# Tuning a nanobody against an archaeal RNA-binding protein

A glycine sits just past the end of a strand, with no side chain to shield its backbone. Around it lie hydrophobic residues and two glutamates, forming our site on an RNA-binding protein from Nitrososphaerota. Every effect on binding described here, like every structure, comes from computation rather than experiment.

The target, possibly one domain of the full protein: MKNAGSIMHIAGSGRAIIRLKAALPEGQVLYDSKGTKVARVMELIGPVSGPMASAALLTNNTKKSAGSDVFTKDGPAGGRR

The starting nanobody: QVQLVESGGGSVQAGGSLRLSCAASGSTFSTHVMAWFRQAPGKGREGVAVIVGVPVSFDAVKGRFTISQDNAKNTLYLQMNSLKPEDTAMYYCAAVSKDRGFIRFSRPESYQYWGQGTQVTVSS

This is the structural model for those sequences.
């Protein structure tokens, strides 16, 4: 799994606001470090130099999500032959 | 001053492909975020794809449309594959300054400059 960024906070709407390492498409599923689905990107927002996502949570535990890293399922491409 | 001109629209059967072009003035790509929007009859403008460091498609067209740009030719592209009748719309090229502190990238009200549009019609 590739680190895609981290959850900054949960907005009043129930959406996770995620600081992204790079822009992601709408509908992108995000995972926790254990490989469990935690969010789906609903909207790409923020400054060009620091893109963010407004994401729908896919987990029941909203407090446990805040501050956590999120991942995509893109496995490591390099480092192995 | 930004000028944008779309081309490449037309009629195509469902399942077909089209590539749209947007000619941009001057150094627009170096200073602006570039995106494609569309507007079906009787509807508001809807985000299709944007380049924010990397190409990103919005939810309605995910996996079927690819945005790209050729900086040497000052041209933005939209490759549209697996076209469906619901893709029938006027397609617009749009730009917004990278200097904006906060952008909602899929929202038409975020964008400062617009082309005249090019019509895409997909028949079943």
């Amino acid at each position: 799994m590739k680190n895609a960024g981290s959850i900054m906070h949960i907005a009043g709407s129930g959406r996770a606001i995620i600081r992204l390492k790079a822009a992601l498409p709408e509908g992108q599923v995000l995972y926790d470090s254990k490989g469990t689905k935690v969010a789906r990107v609903m909207e790409l927002i923020g400054p060009v130099s620091g893109p963010m996502a407004s994401a729908a949570l896919l987990t029941n535990n909203t407090k446990k999500s805040a501050g956590s890293d999120v991942f995509t399922k893109d496995g490591p491409a390099g480092g192995r032959r | 001053q930004v000028q944008l001109v779309e081309s490449g629209g037309g009629s195509v059967q469902a399942g077909g492909s089209l590539r749209l072009s947007c000619a941009a003035s001057g150094s627009t790509f170096s200073t602006h975020v570039m995106a494609w929007f569309r507007q079906a009859p009787g509807k508001g403008r809807e985000g299709v794809a944007v380049i924010v460091g990397v190409p990103v498609s919005f939810d309605a067209v995910k996996g079927r449309f690819t945005i790209s740009q050729d900086n040497a030719k000052n041209t933005l592209y939209l490759q549209m594959n697996s076209l469906k009748p619901e893709d029938t719309a006027m397609y617009y090229c749009a730009a917004v300054s990278k200097d904006r502190g906060f952008i909602r990238f899929s929202r038409p009200e975020s964008y400062q400059y617009w082309g005249q549009g090019t019509q895409v019609t997909v028949s079943s």

Numbering is sequential along each chain, with no antibody scheme. Initially, the binder's CDR3 loop lies along target residues Glu43 to Val48, hydrogen bonding backbone to backbone with Leu44 and that glycine, Gly46. CDR2 covers target Ala23 to Glu26, and CDR1 touches target Val48. Each variant swaps binder residues in the baseline, the best design so far.

## 1. Isoleucine in place of Val54

This CDR2 swap is predicted to disfavor binding. Both side chains rest against target Ala23, so the extra carbon finds no new partner. Binder Asp59 also ends up near target Glu26, and their like charges may contribute to the loss.

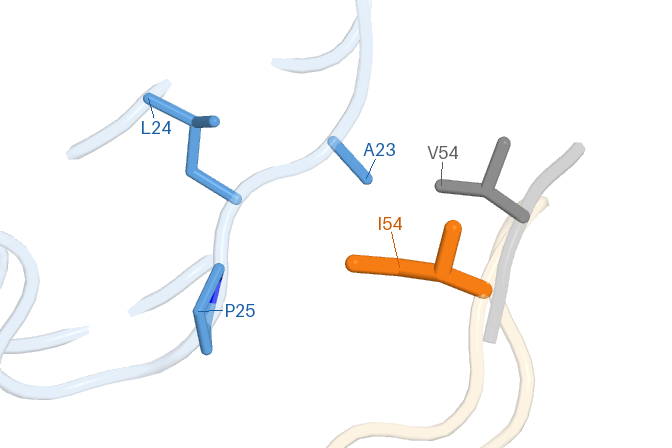
Isoleucine (orange) in place of Val54 (gray), with target Ala23, Leu24 and Pro25 (blue). Here and below, any dashes link polar atoms that lie close in one sampled model; only those that persist from model to model count as bonds in the text.

## 2. Tyrosine in place of Lys98

After this CDR3 swap, the modelled interface is plausibly about as stable as before. Tyrosine leans on target Val48 as lysine does, suggesting that either a ring or a long carbon chain serves. The baseline keeps lysine.

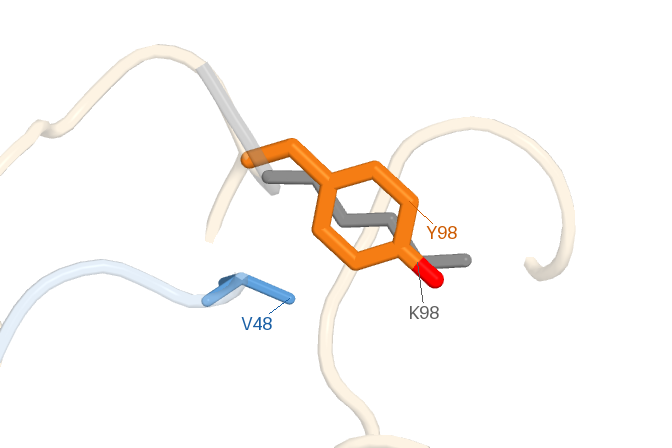
Tyrosine in place of Lys98, beside target Val48.

## 3. Methionine in place of Val56, arginine in place of Ile103, serine in place of Arg104

This variant loses much of its predicted affinity. In the baseline, Val56 touches target Leu24, Pro25 and Leu44, Ile103 pairs its backbone with target Gly46, and Arg104 forms a salt bridge with target Glu43. The variant cannot be placed reliably on the target, so its contacts are unknown, and no single swap can be blamed.

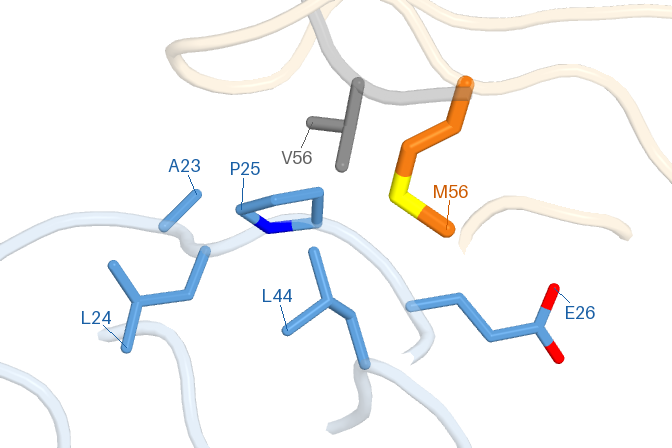
Methionine in place of Val56, with target Ala23 to Glu26 and Leu44.

## 4. Leucine in place of Val33

Scoring this CDR1 swap suggests poorer binding. Leucine still meets target Val48, but binder Val54 loses touch with target Ala23. The longer side chain may nudge the neighboring loop out of position.

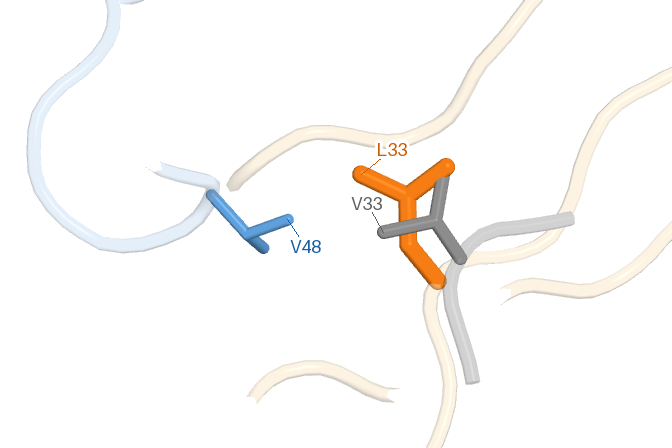
Leucine in place of Val33, beside target Val48.

## 5. Asparagine in place of Gly53

In predicted binding, this variant is improved. Glycine has no steady target contact, whereas asparagine reaches from CDR2 to hydrogen bond with the backbone of target Lys21 and Ala23 and touch Pro51. An amide can both donate and accept hydrogen bonds, which probably suits this loop's backbone.

Elsewhere, binder Val52 gains target Pro51, binder Val54 gains target Ala22, and binder Ser106 bonds to target Glu26, although binder Arg104 leaves target Ile45. This becomes the baseline.

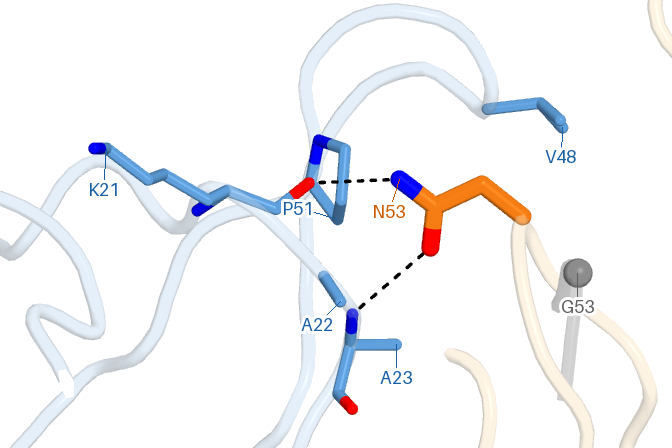
Asparagine in place of Gly53, with target Lys21, Ala22, Ala23, Val48 and Pro51.

## 6. Phenylalanine in place of Val52

This CDR2 swap is predicted to disfavor binding strongly. The ring meets target Ala23, Val48 and Pro51 just as valine does, but binder Asn53 loses both hydrogen bonds and binder Val54 leaves target Ala22. The bulk seems to displace its neighbors, outweighing a regained salt bridge from binder Arg107 to target Glu43.

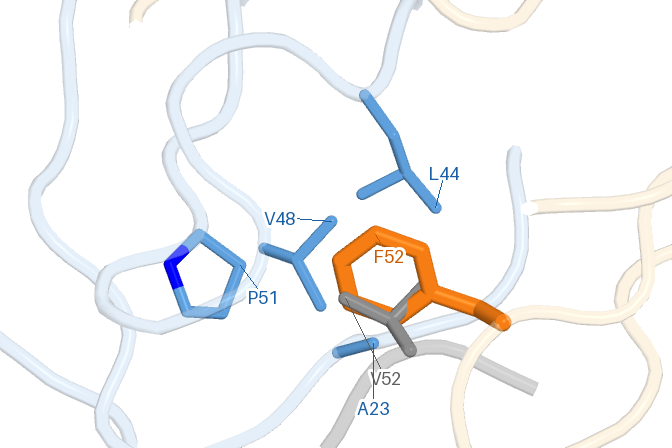
Phenylalanine in place of Val52, with target Ala23, Leu44, Val48 and Pro51.

## 7. Methionine in place of Val33, alanine in place of Gly101, threonine in place of Ile103

The modelled interface is plausibly less stable after these swaps. Methionine still touches target Val48, alanine only grazes target Gly46 and Pro47 as glycine does, and threonine keeps the backbone bond to target Gly46. These unchanged contacts do not explain the decline.

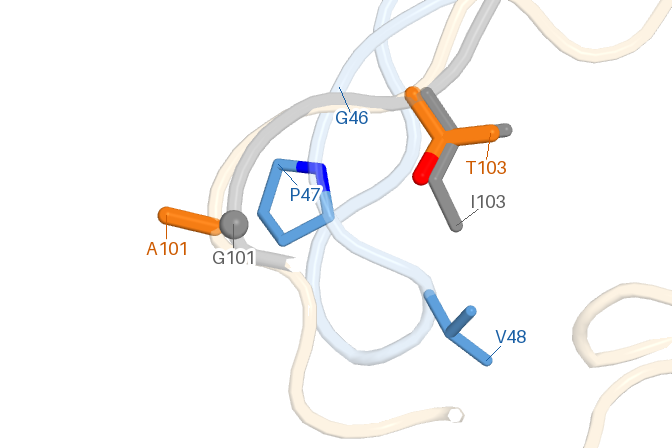
Threonine in place of Ile103 and alanine in place of Gly101, with target Gly46, Pro47 and Val48.

## 8. Valine in place of Arg104

This CDR3 variant loses predicted affinity. Arginine's salt bridge to target Glu43 gives way to a hydrophobic contact with target Ile45. Binder Arg107 picks up the glutamate, but valine may bury too little surface to repay the trade.

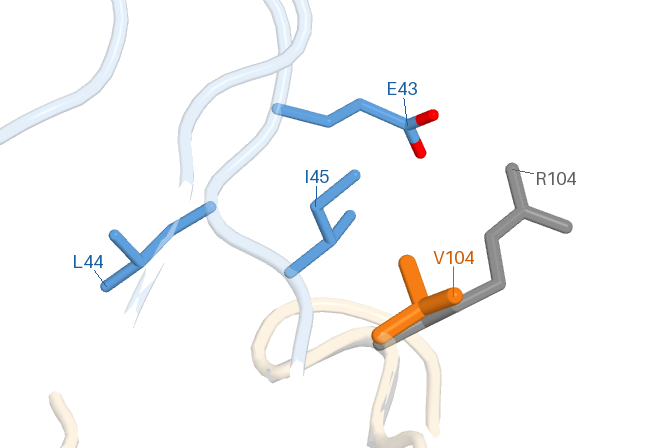
Valine in place of Arg104, with target Glu43, Leu44 and Ile45.

## 9. Tyrosine in place of Phe58, serine in place of Asp59, tryptophan in place of Arg104

Scoring this trio suggests better binding. In CDR2, tyrosine keeps phenylalanine's contact with target Glu26. Aspartate only brushes that glutamate in the baseline, while serine hydrogen bonds to it through both backbone and side chain, although binder Ser106 lets go.

In CDR3, tryptophan lies against target Ile45, and binder Arg107 takes over the salt bridge to target Glu43. Removing a like charge and covering a hydrophobic side chain could both help, but this variant cannot separate them. All three swaps enter the baseline.

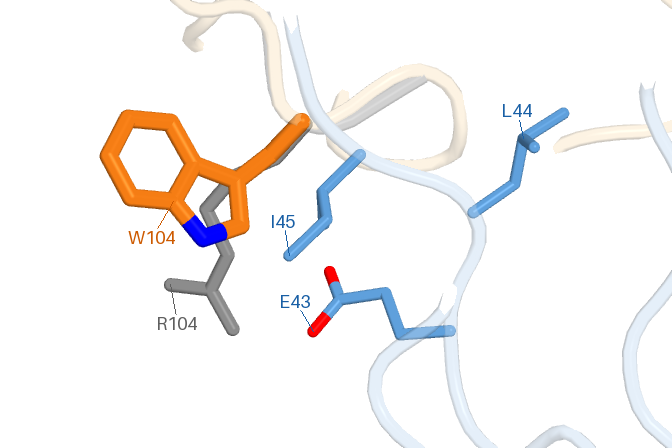
Tryptophan in place of Arg104, with target Glu43, Leu44 and Ile45.

## 10. Tryptophan in place of Phe102

This CDR3 swap is expected to disfavor binding. Tryptophan keeps phenylalanine's contacts with target Ile45, Gly46 and Met52 and adds Pro47, while binder Trp104 gains target Glu43. The added contacts offer no clear reason for the loss.

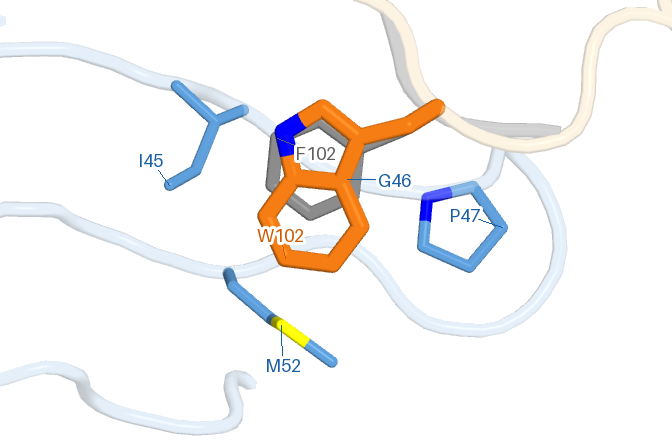
Tryptophan in place of Phe102, with target Ile45, Gly46, Pro47 and Met52.

## 11. Tryptophan in place of Val56

After this CDR2 swap, the modelled interface is plausibly far less stable. Tryptophan retains target Ala23, Leu24 and Pro25 and extends to Val41 and Leu44. However, binder Val52 leaves target Ala23, and binder Asn53 trades its bonds to target Lys21 and Ala23 for one to Val48. Accommodating the ring apparently unseats the loop.

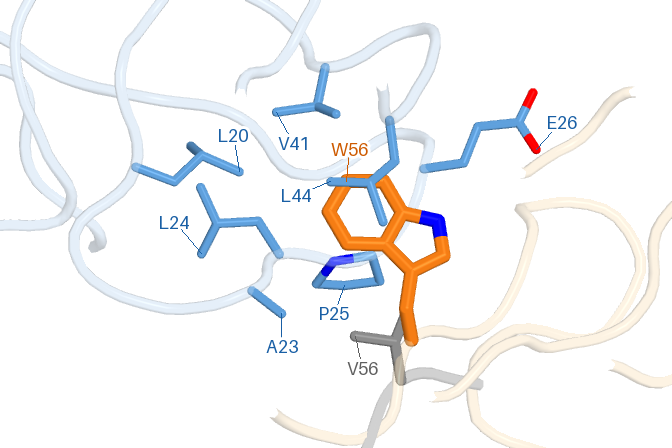
Tryptophan in place of Val56, with target residues including Ala23, Leu24, Pro25, Val41 and Leu44.

## 12. Threonine in place of Val52, arginine in place of Tyr58, tyrosine in place of Trp104

This variant's predicted affinity falls sharply. Arginine adds a salt bridge to target Glu26, and tyrosine stays on target Ile45. Threonine, however, gives up valine's close fit against target Ala23, Val48 and Pro51, and binder Asn53 loses its hydrogen bonds and packing. A hydroxyl may suit that nonpolar patch poorly, though its effect is not isolated.

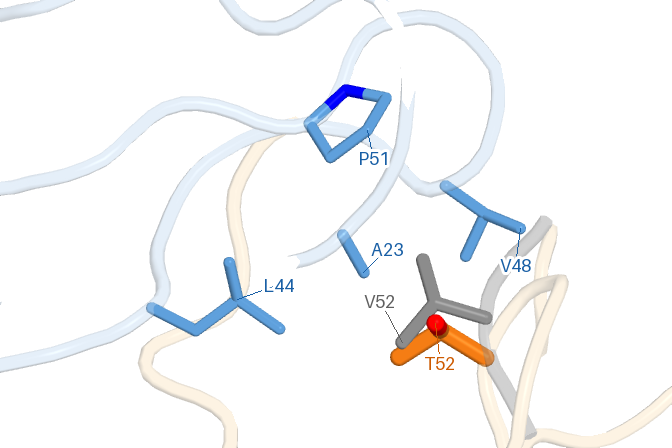
Threonine in place of Val52, with target Ala23, Leu44, Val48 and Pro51.

## 13. Aspartate in place of Ser59

Scoring this return to the starting residue suggests much poorer binding. Both of serine's hydrogen bonds to target Glu26 vanish, and aspartate hardly reaches it. Charge repulsion may compound the loss. This single swap shows that serine matters to the baseline's predicted binding.

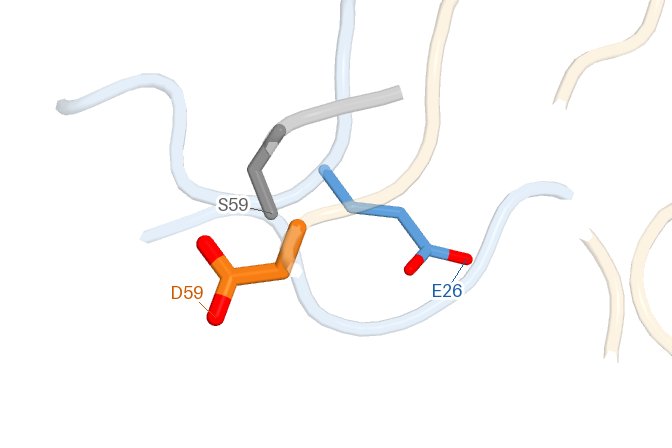
Aspartate in place of Ser59, beside target Glu26.

## 14. Tyrosine in place of Asn53

In predicted binding, this variant is severely impaired. Tyrosine still touches target Pro51, but bonds to the backbone of target Val48 instead of Lys21 and Ala23. Binder Val52 and Val54 both shed contacts, suggesting that the ring is too long for asparagine's niche.

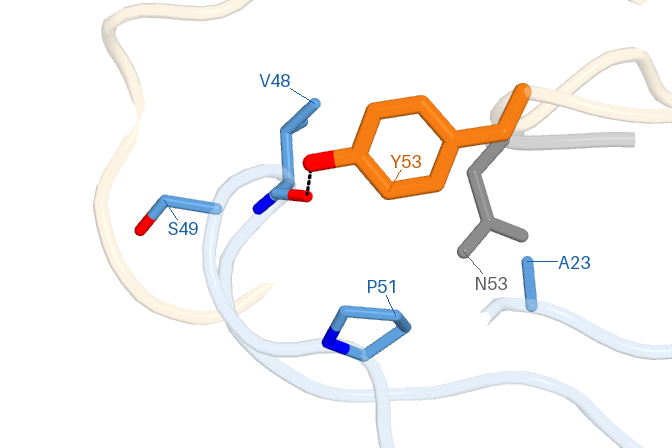
Tyrosine in place of Asn53, with the old binder overlaid on the new pose near target Ala23, Val48, Ser49 and Pro51.

## 15. Tyrosine in place of Val33

This CDR1 swap is computed to disfavor binding heavily. Valine only skims target Val48 in this baseline, and tyrosine only skims target Pro47. Yet binder Val52 loses target Val48 and Pro51, and binder Lys98 also leaves target Val48. As with leucine, extra bulk here seems to disturb the adjacent loops.

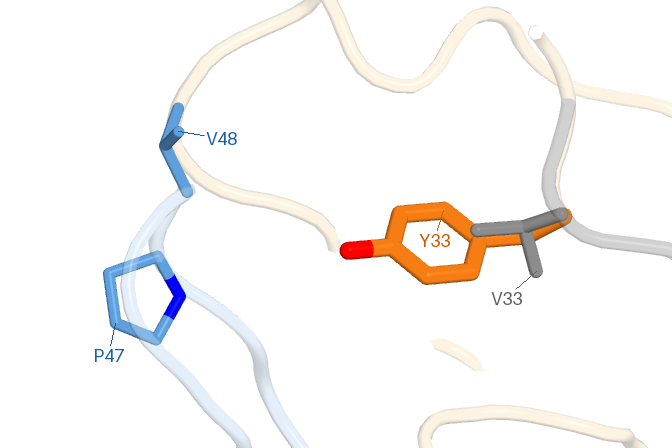
Tyrosine in place of Val33, with target Pro47 and Val48.

## 16. Glycine in place of Ser59

The modelled interface is plausibly much less stable after this swap. Both hydrogen bonds to target Glu26 disappear, and a new contact between binder Lys62 and target Pro25 does not compensate. Since glycine is uncharged, avoiding repulsion appears insufficient: serine's bonds probably matter in themselves.

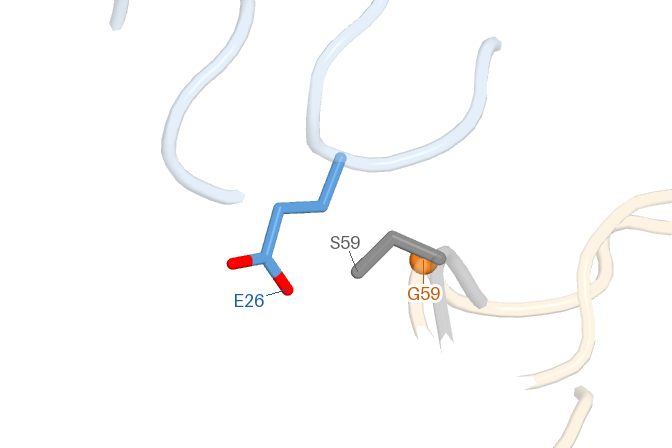
Glycine in place of Ser59, beside target Glu26.

## 17. Tyrosine in place of Phe105

This CDR3 variant gains predicted affinity. Tyrosine preserves the backbone bond to target Leu44 and the packing against Leu44, Ile45 and Gly46. It gives up packing against target Val48 but hydrogen bonds to the backbone of Gly46, Pro47 and Val48. The added hydroxyl probably satisfies polar groups along that loop, and the swap is kept.

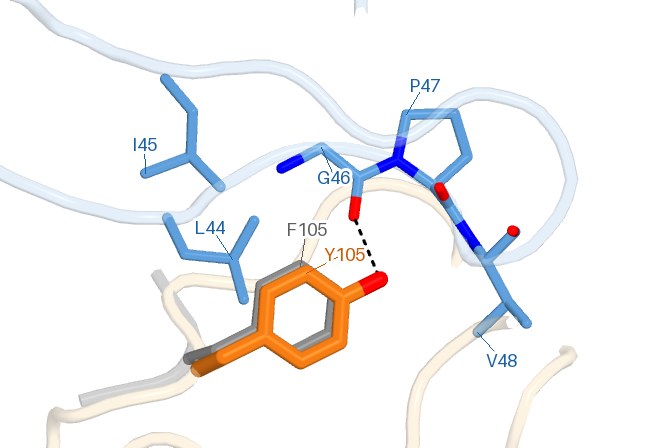
Tyrosine in place of Phe105, with target Leu44 to Val48.

## What this target wants

The best design is variant 17, which carries Asn53, Tyr58, Ser59, Trp104 and Tyr105. It is predicted to bind far better than the starting nanobody, with a confidently modelled interface.

Its sequence: QVQLVESGGGSVQAGGSLRLSCAASGSTFSTHVMAWFRQAPGKGREGVAVIVNVPVSYSAVKGRFTISQDNAKNTLYLQMNSLKPEDTAMYYCAAVSKDRGFIWYSRPESYQYWGQGTQVTVSS

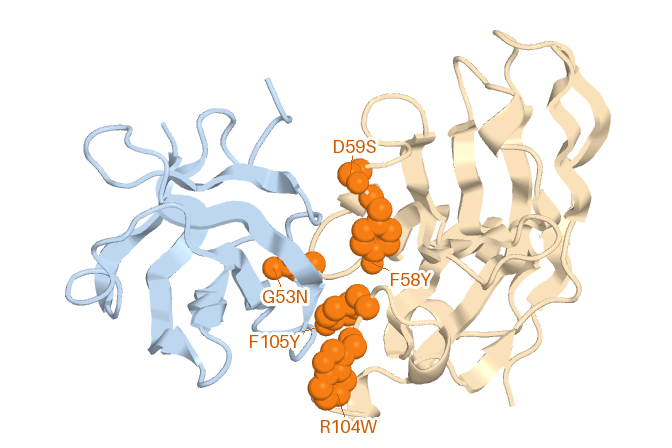
The final complex, with the target pale blue, the binder pale orange and side chains that differ from the start as orange spheres.

The predictions favor a binder that hydrogen bonds to the target's backbone. Binder positions 103 and 105 pair through their own backbones with target Gly46 and Leu44, while a compact amide at 53 and a tyrosine hydroxyl at 105 engage the target's loops. Target Glu26 is best served by a small, neutral hydrogen bond donor at binder position 59, and target Glu43 pairs with binder Arg107.

Around those bonds, the predictions favor small hydrophobic side chains, specifically valines, at binder positions 33, 52, 54 and 56, and phenylalanine over tryptophan at 102. Binder Tyr58 and Trp104 fit, though neither is tested alone, and position 98 accepts lysine or tyrosine. The models argue against aspartate or glycine at 59, against valine at 104, and against large rings at 33, 52, 53 or 56, which cost neighboring residues their contacts.